User: The target is a virulence factor domain-containing protein from Alphaproteobacteria, and the binder is an antibody Fv.

Target: MSDMTIIYWRDIPAQVRVGRGRRAARAVLPERFEQAIDRVAMRIGATDGDAYMAEWRDETVSCEGAPQQAADEKAAALDAAYDKERLKALIDNDGREPAAKG

Starting binder: VH: QVQLVQSGAEVKKPGASVKVSCKASGYDFTISPIHWVRQAPGQGLEWMGWINPGSGDTNYAQKVQGRVTMTADTSTSTAYMDLRSLRSDDTAVYYCARYSITISRFVWGQGTTVTVSS VL: DIVMTQTPLSLSVTPGQPASISCKSSQSLLHGGKDRFFYWYLQKPGQPPQLLIYEAYLLASGVPDRFSGSGSGTDFTLKISRVEAEDVGIYYCMQILRTPLTFGQGTKVEIK

Predicted starting complex, target first:
């Protein structure tokens, strides 16, 4: 049983990490995720200082299985869930999920 | 996947200018901010500034303000640092670097040695 | 500007003995309860700096377990449990919380 941390910039996923300590397993996401974050940060002027760094947040859940495999599988799931249209919607909404009510 | 490859060593006289290039390679045709850092012989590391390639915005360290121009060519994925009015204390290895959010670290270029001597 | 102050600036160590390097920042680097923006680099003789520890505590790929990072906020420590010949070089701390990005002055580690 391990902790899985999904690292976001606003609502855009950036990284998956599984395990604790100095050698936690990591999975990177496709470049389009970082590009989406950068586009929003550039547009809203959060390219330096506290504004850019203030937007980092973590989501931690439990996971089972080999840490690297779990990280890779979650990254693949995020890749599929955050398709081009969803990332475009996030970019158009300053890196935040559109309101769910309505 | 992202790599930063810099131009070759330069030897310049005081008062001249130098322009160092930093080519990003991989799948990225939109570049996040490129930072420039230098290290004089036997000295520590000194941040010089950054450029946002998408907007052209720059932020320069106060010590080099007025002598440096950073530019980017997004069609070739290449950033440039132009340092003017060179002095002997500008002798250094110049690095470009890009923070990669998905691996939580900077990716560094290999360094460009600039020697300013009369 | 955030000033990064390293101590000692030079350290001569008998092989196999521990080493400890301190880095103090003029402002807290804690953000969202995390020390995500503090780094240690090692510059071996004749080489560019290479990443040793990121996010204050995490070992970069290929870095031996004898290296560890600790501390929080304004006070950070790098420890080498048993110094080996390959550990010779200059160690730098770095913060990336705010521009200008700033580095410690460096700590030269030598074998006695």
């Amino acid at each position: 049983m391990s902790d899985m941390t999904i690292i976001y910039w606003r609502d855009i996923p950036a990284q998956v990490r599984v395990g604790r300590g100095r050698r936690a397993a990591r999975a990177v996401l496709p470049e389009r995720f970082e590009q989406a974050i950068d586009r929003v940060a550039m547009r809203i002027g959060a390219t330096d200082g506290d504004a850019y760094m203030a937007e980092w947040r973590d989501e931690t859940v439990s996971c089972e299985g080999a840490p690297q495999q779990a990280a890779d599988e979650k990254a693949a799931a995020l890749d599929a869930a955050y398709d081009k249209e969803r990332l475009k919607a996030l970019i158009d909404n300053d890196g935040r999920e559109p309101a769910a009510k309505g | 996947q992202v790599q930063l490859v810099q131009s070759g060593a330069e030897v310049k006289k005081p008062g001249a200018s130098v322009k160092v290039s930093c080519k990003a390679s991989g799948y990225d045709f939109t570049i996040s901010p490129i930072h420039w850092v230098r290290q004089a012989p036997g000295q520590g590391l000194e941040w010089m500034g950054w450029i946002n390639p998408g907007s052209g915005d720059t932020n320069y360290a106060q010590k080099v303000q007025g002598r440096v121009t950073m530019t980017a060519d997004t069609s070739t994925s290449t950033a440039y640092m132009d340092l003017r009015s060179l002095r002997s204390d500008d002798t250094a290895v110049y690095y470009c670097a890009r923070y990669s959010i998905t691996i939580s670290r900077f990716v560094w270029g290999q360094g460009t040695t600039v020697t300013v001597s009369s | 500007d955030i000033v990064m102050t390293q101590t000692p600036l030079s350290l001569s160590v008998t092989p196999g003995q521990p080493a400890s390097i301190s880095c103090k920042s003029s402002q807290s680097l804690l953000h969202g309860g995390k020390d995500r923006f503090f780094y240690w680099y090692l510059q071996k003789p004749g080489q560019p700096p290479q990443l040793l520890i990121y996010e204050a505590y995490l070992l970069a790929s290929g870095v031996p377990d004898r290296f560890s990072g600790s501390g929080s906020g304004t006070d950070f420590t790098l420890k080498i449990s048993r110094v080996e010949a390959e550990d010779v070089g200059i160690y730098y701390c770095m913060q990336i919380l705010r521009t200008p990005l700033t580095f410690g002055q460096g700590t030269k580690v030598e074998i006695k």

Where do they meet?

Advisor: The site spans helices carrying E34, D38, M42, Y52 and M53, strands carrying W9, Q15, W56 and D58, and loops around R22 and D48. Binder residues take H: or L: for the heavy or light chain, target residues have no prefix, and numbering is sequential along each chain. Structures and outcomes are computed, not measured, with each effect drawn from comparing predicted interfaces.

User: Does swapping T to L at position H:102 and G to K at position L:32 cost any binding?

Advisor: H:T102 lies against A14, V28 and E34, its backbone hydrogen-bonded to Q15; L:G32 has no steady contact. The mutant gains predicted binding and becomes the baseline. H:L102 keeps those contacts except V28, while L:K32 hydrogen-bonds to the backbone of A54 and W56. That new anchor may explain the gain, though neither swap is isolated.

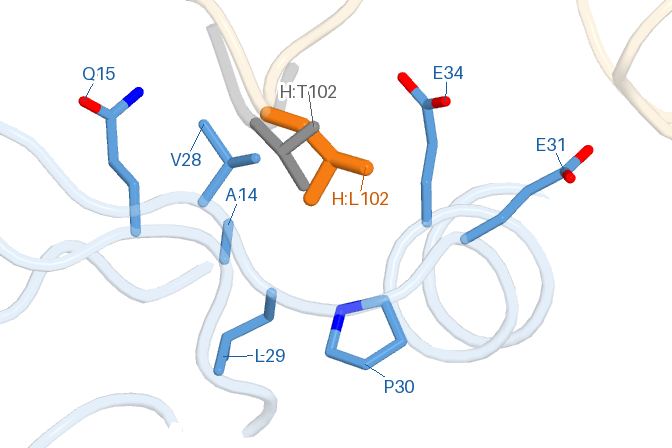
T to L at position H:102 near A14, Q15, V28 and E34, with the old side chain gray, the new orange and target residues blue. Dashes in these pictures mark polar contacts in a single prediction; some don't hold up in repeat predictions, and the text doesn't count them.

User: I only have budget for improvements. Does T to S at position H:30 with S to N at position H:55 qualify?

Advisor: H:T30 grazes M42, and H:S55 has no regular partner. It qualifies: predicted binding rises, and both swaps join the baseline. The new residues only brush M42, but R39 gains a salt bridge with H:D28 and contact with H:I31, suggesting an indirect benefit.

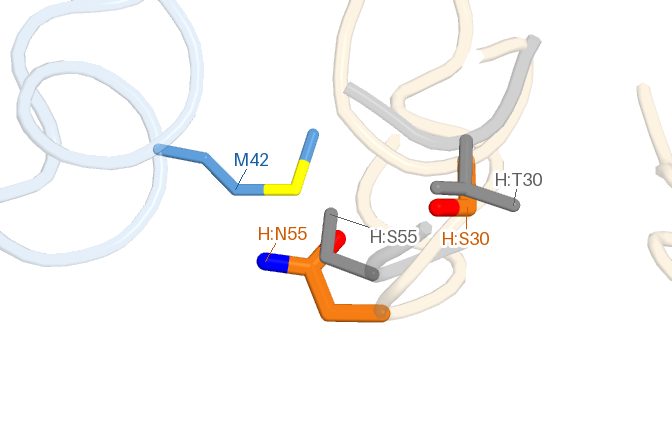
T to S at position H:30 and S to N at position H:55, beside M42.

User: Is Y to S at position H:27 with I to E at position H:101 an upgrade or a downgrade?

Advisor: H:Y27 skims E31, while H:I101 nestles among W9, A14, I37, Y52 and W56. A large predicted downgrade. H:S27 grazes E34. H:E101 hydrogen-bonds to Y52 but loses W9, A14 and I37. A carboxylate probably suits neither this hydrophobic pocket nor the nearby acids E34 and D38.

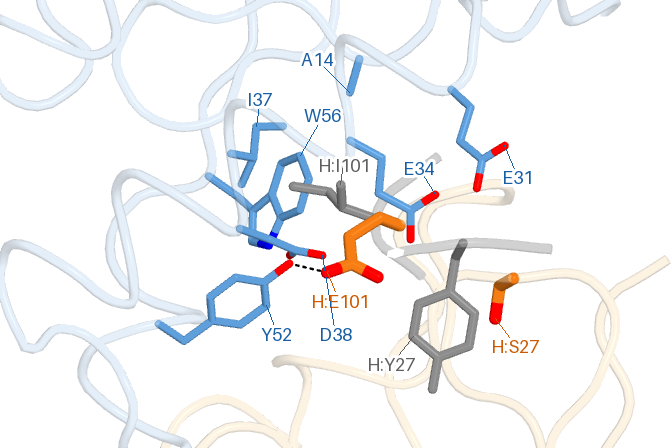
Y to S at position H:27 and I to E at position H:101, with E31, E34, D38, Y52 and W56.

User: How does I to Q at position L:96 fare against the baseline?

Advisor: L:I96 rests on M53. The mutant is predicted to fare far worse. Glutamine still reaches M53, but contacts rearrange elsewhere, with H:Y99 losing Y52 and H:I101 losing A14. A polar amide is likely a poor partner for methionine and may unsettle the neighboring packing.

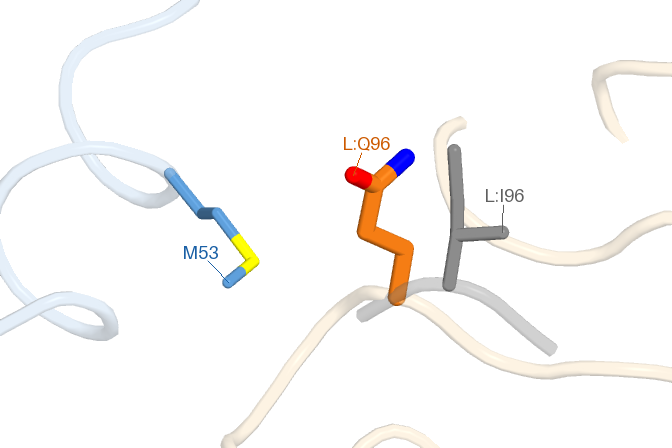
I to Q at position L:96, beside M53.

User: Is G to E at position H:26 with L to V at position L:97 an improvement?

Advisor: H:G26 brushes E31, and L:L97 shares a backbone hydrogen bond with D50. No, a predicted step backward. L:V97 loses that bond, H:E26 sits at the fringe of E31, and H:D28 and H:I31 release R39. A beta-branched valine may disturb the loop, or the added acid may repel E31.

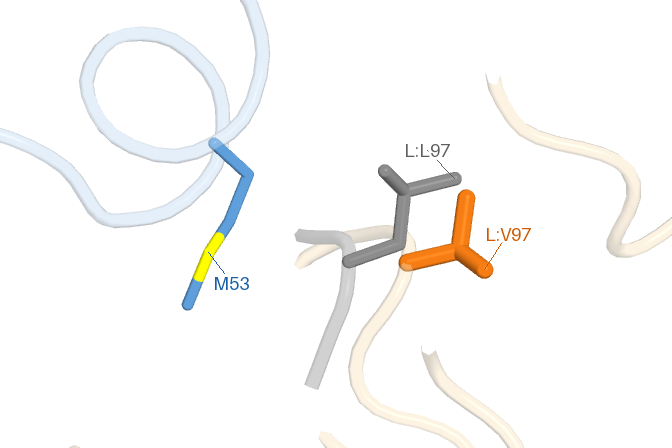
L to V at position L:97, with M53.

User: What would you anticipate from N to L at position H:52?

Advisor: H:N52 contacts M42 and hydrogen-bonds to T47. An improvement is predicted, making this the baseline. Leucine lies against both residues, and H:N55 settles onto M42. Nonpolar contact here apparently outweighs the lost hydrogen bond.

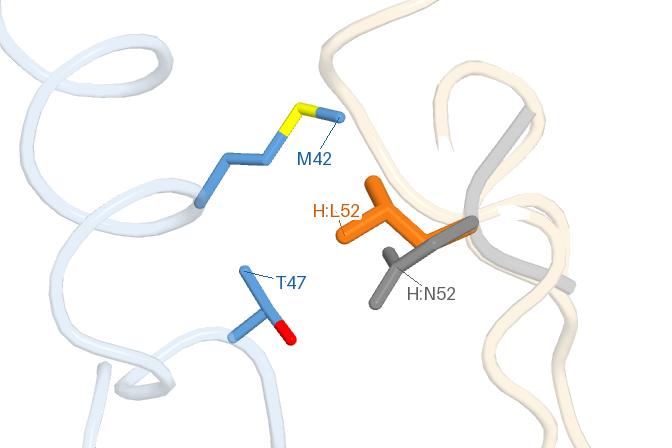
N to L at position H:52, with M42 and T47.

User: Does L to Y at position H:52 with R to Q at position H:105 cost us anything?

Advisor: H:L52 covers M42 and T47; H:R105 sits near the similarly charged R26. Yes, predicted binding falls. Tyrosine keeps both contacts and H:Q105 hardly meets R26, but H:W50 loses its packing against D48. The ring may be too bulky, outweighing any relief of charge repulsion.

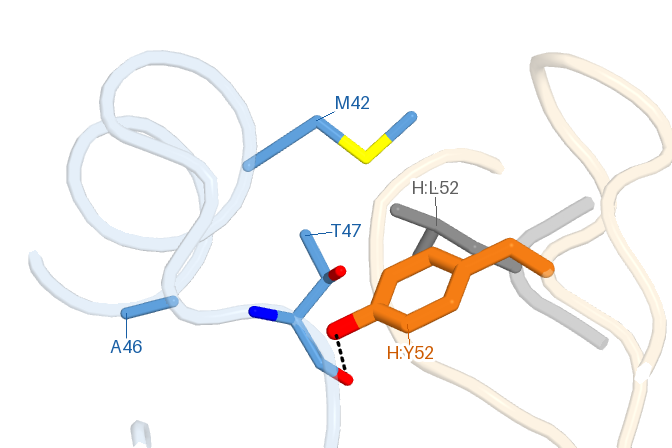
L to Y at position H:52, with M42, A46 and T47.

User: Does I to K at position H:101 with I to V at position L:96 earn a place in my budget?

Advisor: H:I101 fills the hydrophobic pocket, and L:I96 meets M53. It doesn't; expected binding goes down. Lysine forms a salt bridge with D38 but gives up W9, A14 and I37, while the shorter valine scarcely reaches M53. The charge pair seems not to repay the lost packing.

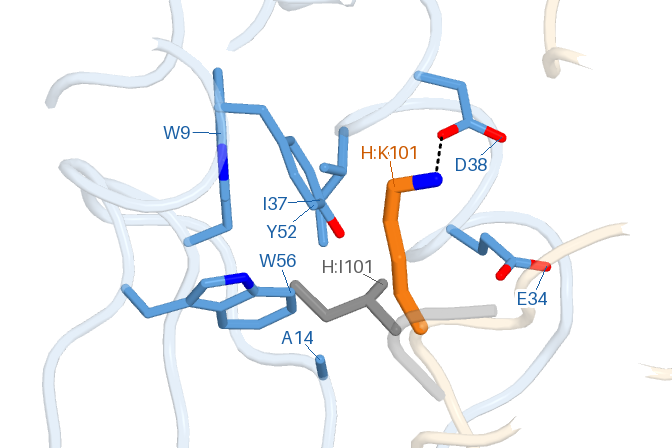
I to K at position H:101, with W9, A14, I37, D38, Y52 and W56.

User: Upgrade or downgrade: R to G at position H:98 with L to R at position L:59?

Advisor: H:R98 forms salt bridges with E34 and D38; L:L59 lies along R22 and R23, bonding backbone to backbone with R22. A large predicted downgrade. The mutant has no reliable modelled placement, so its contacts are unknown. Removing the salt bridges and adding positive charge beside two arginines are both plausible causes.

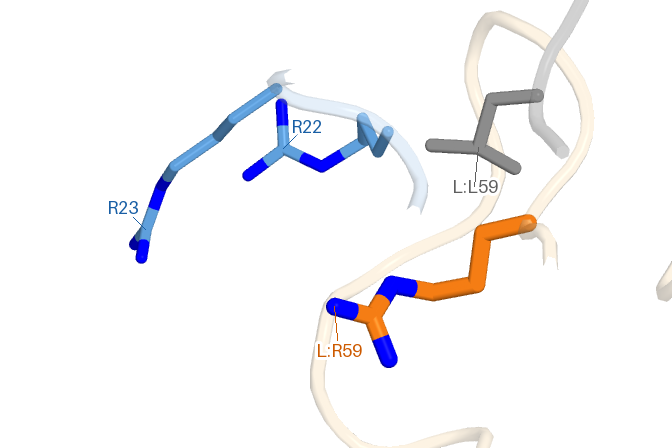
L to R at position L:59, with R22 and R23.

User: How does H to Y at position L:31 with T to Y at position L:99 fare?

Advisor: L:H31 rests on A54, and L:T99 hydrogen-bonds to D48. It fares worse in the prediction. L:Y31 keeps A54, while L:Y99 lies over D48 and G49 without the hydrogen bond. Losing that bond may matter, as may H:I101 slipping off I37.

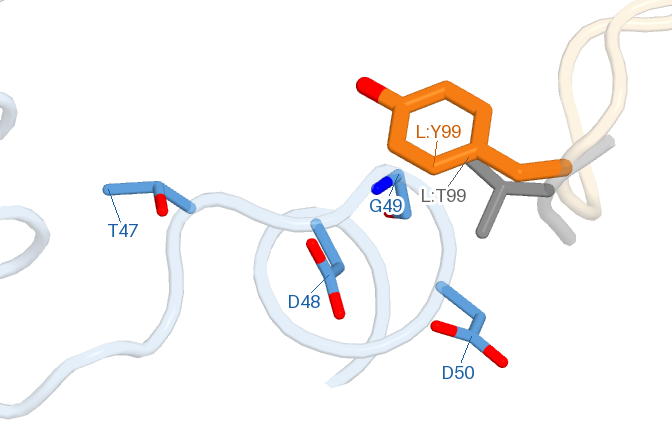
T to Y at position L:99, with T47, D48, G49 and D50.

User: Does Y to K at position H:27 with K to A at position L:34 improve on the baseline?

Advisor: H:Y27 only skims E31, whereas L:K34 forms a salt bridge with D58. No, a large predicted step backward. H:K27 grazes E31 and Q35, L:A34 has no steady contact, and H:I101 loses Y52. The missing bridge could contribute, and the tyrosine may help shape its own loop.

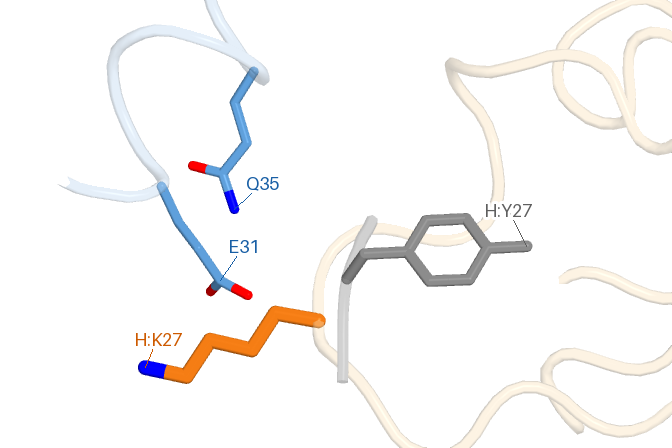
Y to K at position H:27, with E31 and Q35.

User: What would you expect from R to S at position L:98?

Advisor: L:R98 lies against D50 and forms a salt bridge with it. Essentially no change in predicted binding, so the baseline stays. Serine hardly reaches D50, suggesting that this bridge adds little, perhaps because water competes for both charges.

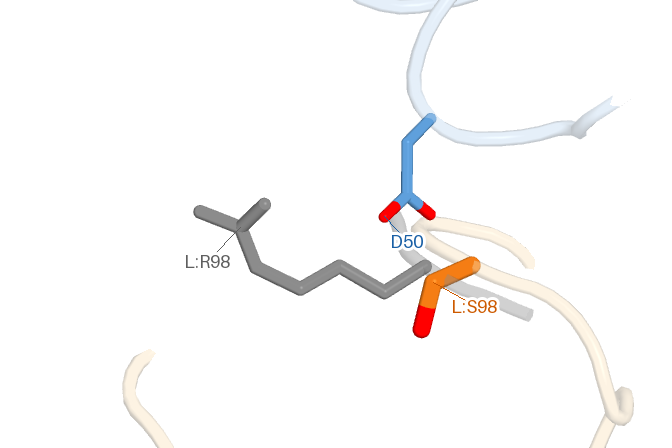
R to S at position L:98, beside D50.

User: Is there a cost to G to R at position H:26 with Y to W at position L:54?

Advisor: H:G26 brushes E31; the framework residue L:Y54 lies against R26 and hydrogen-bonds to it. No cost; predicted binding holds, and the baseline stands. H:R26 still only brushes E31. Tryptophan contacts R17 and R26 without the hydrogen bond, L:H31 bonds to the M53 backbone, and H:R98 loses D38. These gains and losses may cancel.

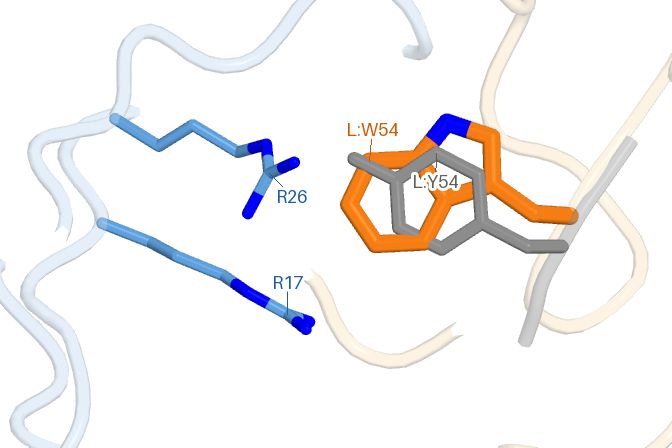
Y to W at position L:54, with R17 and R26.

User: Does Y to Q at position H:27 with S to R at position H:30 qualify for my budget?

Advisor: H:Y27 and H:S30 lightly touch E31 and M42, respectively. It doesn't; predicted binding drops sharply. H:Q27 grazes E34 and H:R30 meets D38, but H:I31 loses Q35 and R39, and H:L52 loses M42. Every mutant replacing H:Y27 fares far worse, hinting at a structural role, though each carries a second swap.

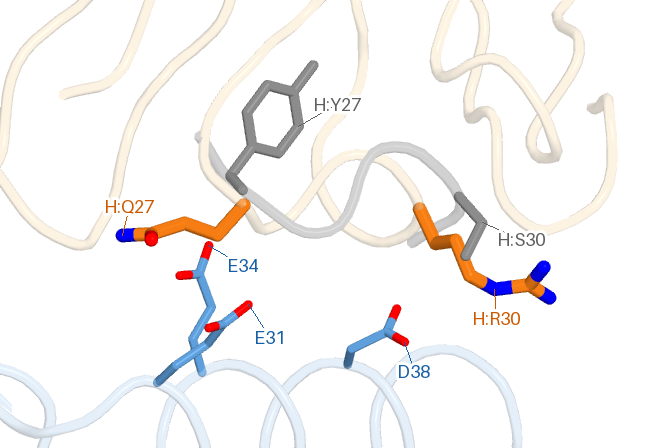
Y to Q at position H:27 and S to R at position H:30 near E31, E34 and D38, with the old binder laid onto the new pose.

User: Is L to D at position H:52 with S to P at position H:100 an upgrade or a downgrade?

Advisor: H:L52 covers M42 and T47, and H:S100 hydrogen-bonds to E34. A large predicted downgrade. The binder shifts, aspartate keeps only M42, and proline loses the E34 bond. Charge on a nonpolar patch and a constrained loop backbone could each be responsible.

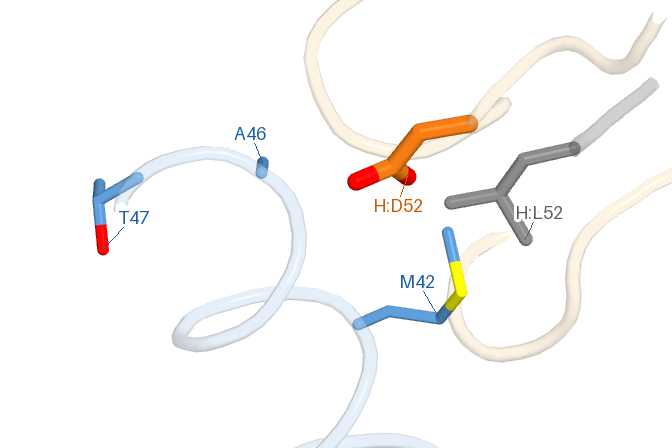
L to D at position H:52, with M42, A46 and T47.

User: How does I to Y at position H:103 with L to Y at position L:101 compare?

Advisor: H:I103 skims Q15 and V28; L:L101 has no consistent contact. It fares about equally in the prediction and is not carried forward. H:Y103 rests on V28, and L:Y101 meets G49 and hydrogen-bonds to its backbone. The added contacts don't explain the flat result.

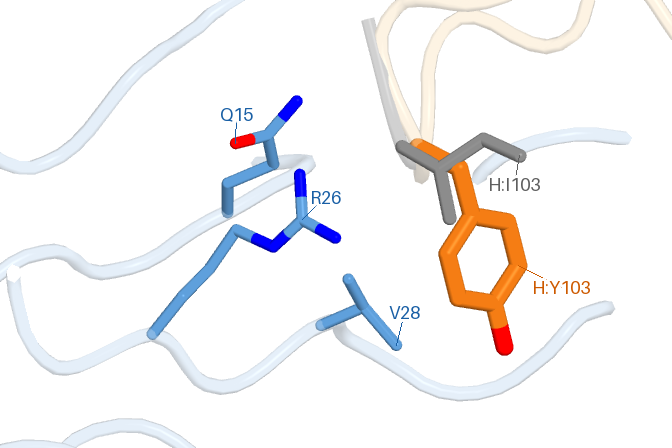
I to Y at position H:103, with Q15, R26 and V28.

User: Is Y to F at position H:99 with L to T at position H:102 an improvement?

Advisor: H:Y99 sits against Y52, M53 and W56; H:L102 contacts A14 and E34, with a backbone bond to Q15. No, predicted binding is roughly equal, and the baseline stays. Phenylalanine keeps the same partners, so the hydroxyl looks dispensable. Threonine retains only E34, which suggests that the earlier gain involving H:L102 owes more to L:K32.

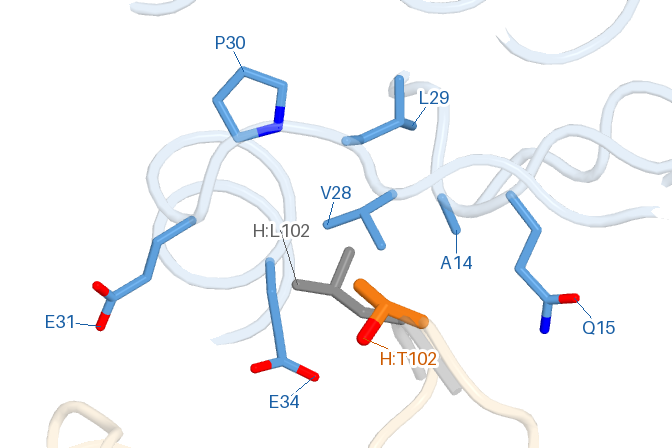
L to T at position H:102, with A14, Q15, V28 and E34.

User: Which design ranks best overall?

Advisor: The one carrying H:S30, H:L52, H:N55, H:L102 and L:K32. It is predicted to bind far better than the start, with a confidently modelled interface.

Its sequence: VH: QVQLVQSGAEVKKPGASVKVSCKASGYDFSISPIHWVRQAPGQGLEWMGWILPGNGDTNYAQKVQGRVTMTADTSTSTAYMDLRSLRSDDTAVYYCARYSILISRFVWGQGTTVTVSS VL: DIVMTQTPLSLSVTPGQPASISCKSSQSLLHKGKDRFFYWYLQKPGQPPQLLIYEAYLLASGVPDRFSGSGSGTDFTLKISRVEAEDVGIYYCMQILRTPLTFGQGTKVEIK

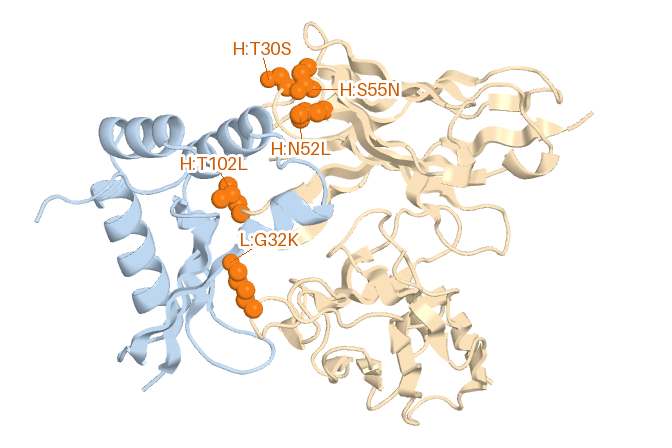
The whole complex, with the target pale blue, the binder pale orange and side chains that differ from the start as orange spheres.

User: What does this target want from a binder?

Advisor: The predictions favor a nonpolar center: isoleucine at H:101 in the pocket around W9, I37, Y52 and W56, an aromatic ring at H:99, isoleucine at L:96 against M53, and leucine at H:52 over M42 and T47. Single swaps support the choices at L:96 and H:52, while the others rest on paired swaps.

Around that center, they favor partners for the target's acids: H:R98 for E34 and D38, L:K34 for D58, and small hydroxyl side chains at H:100 and L:99 for E34 and D48. They also favor L:K32 reaching the backbone of A54 and W56, and keeping H:Y27 despite its slight contact. Positions L:54, L:98, L:101, H:102 and H:103 appear more tolerant.

They disfavor charge at H:101, a polar side chain at L:96, an acid or bulky ring at H:52, and possibly positive charge facing R22 and R23.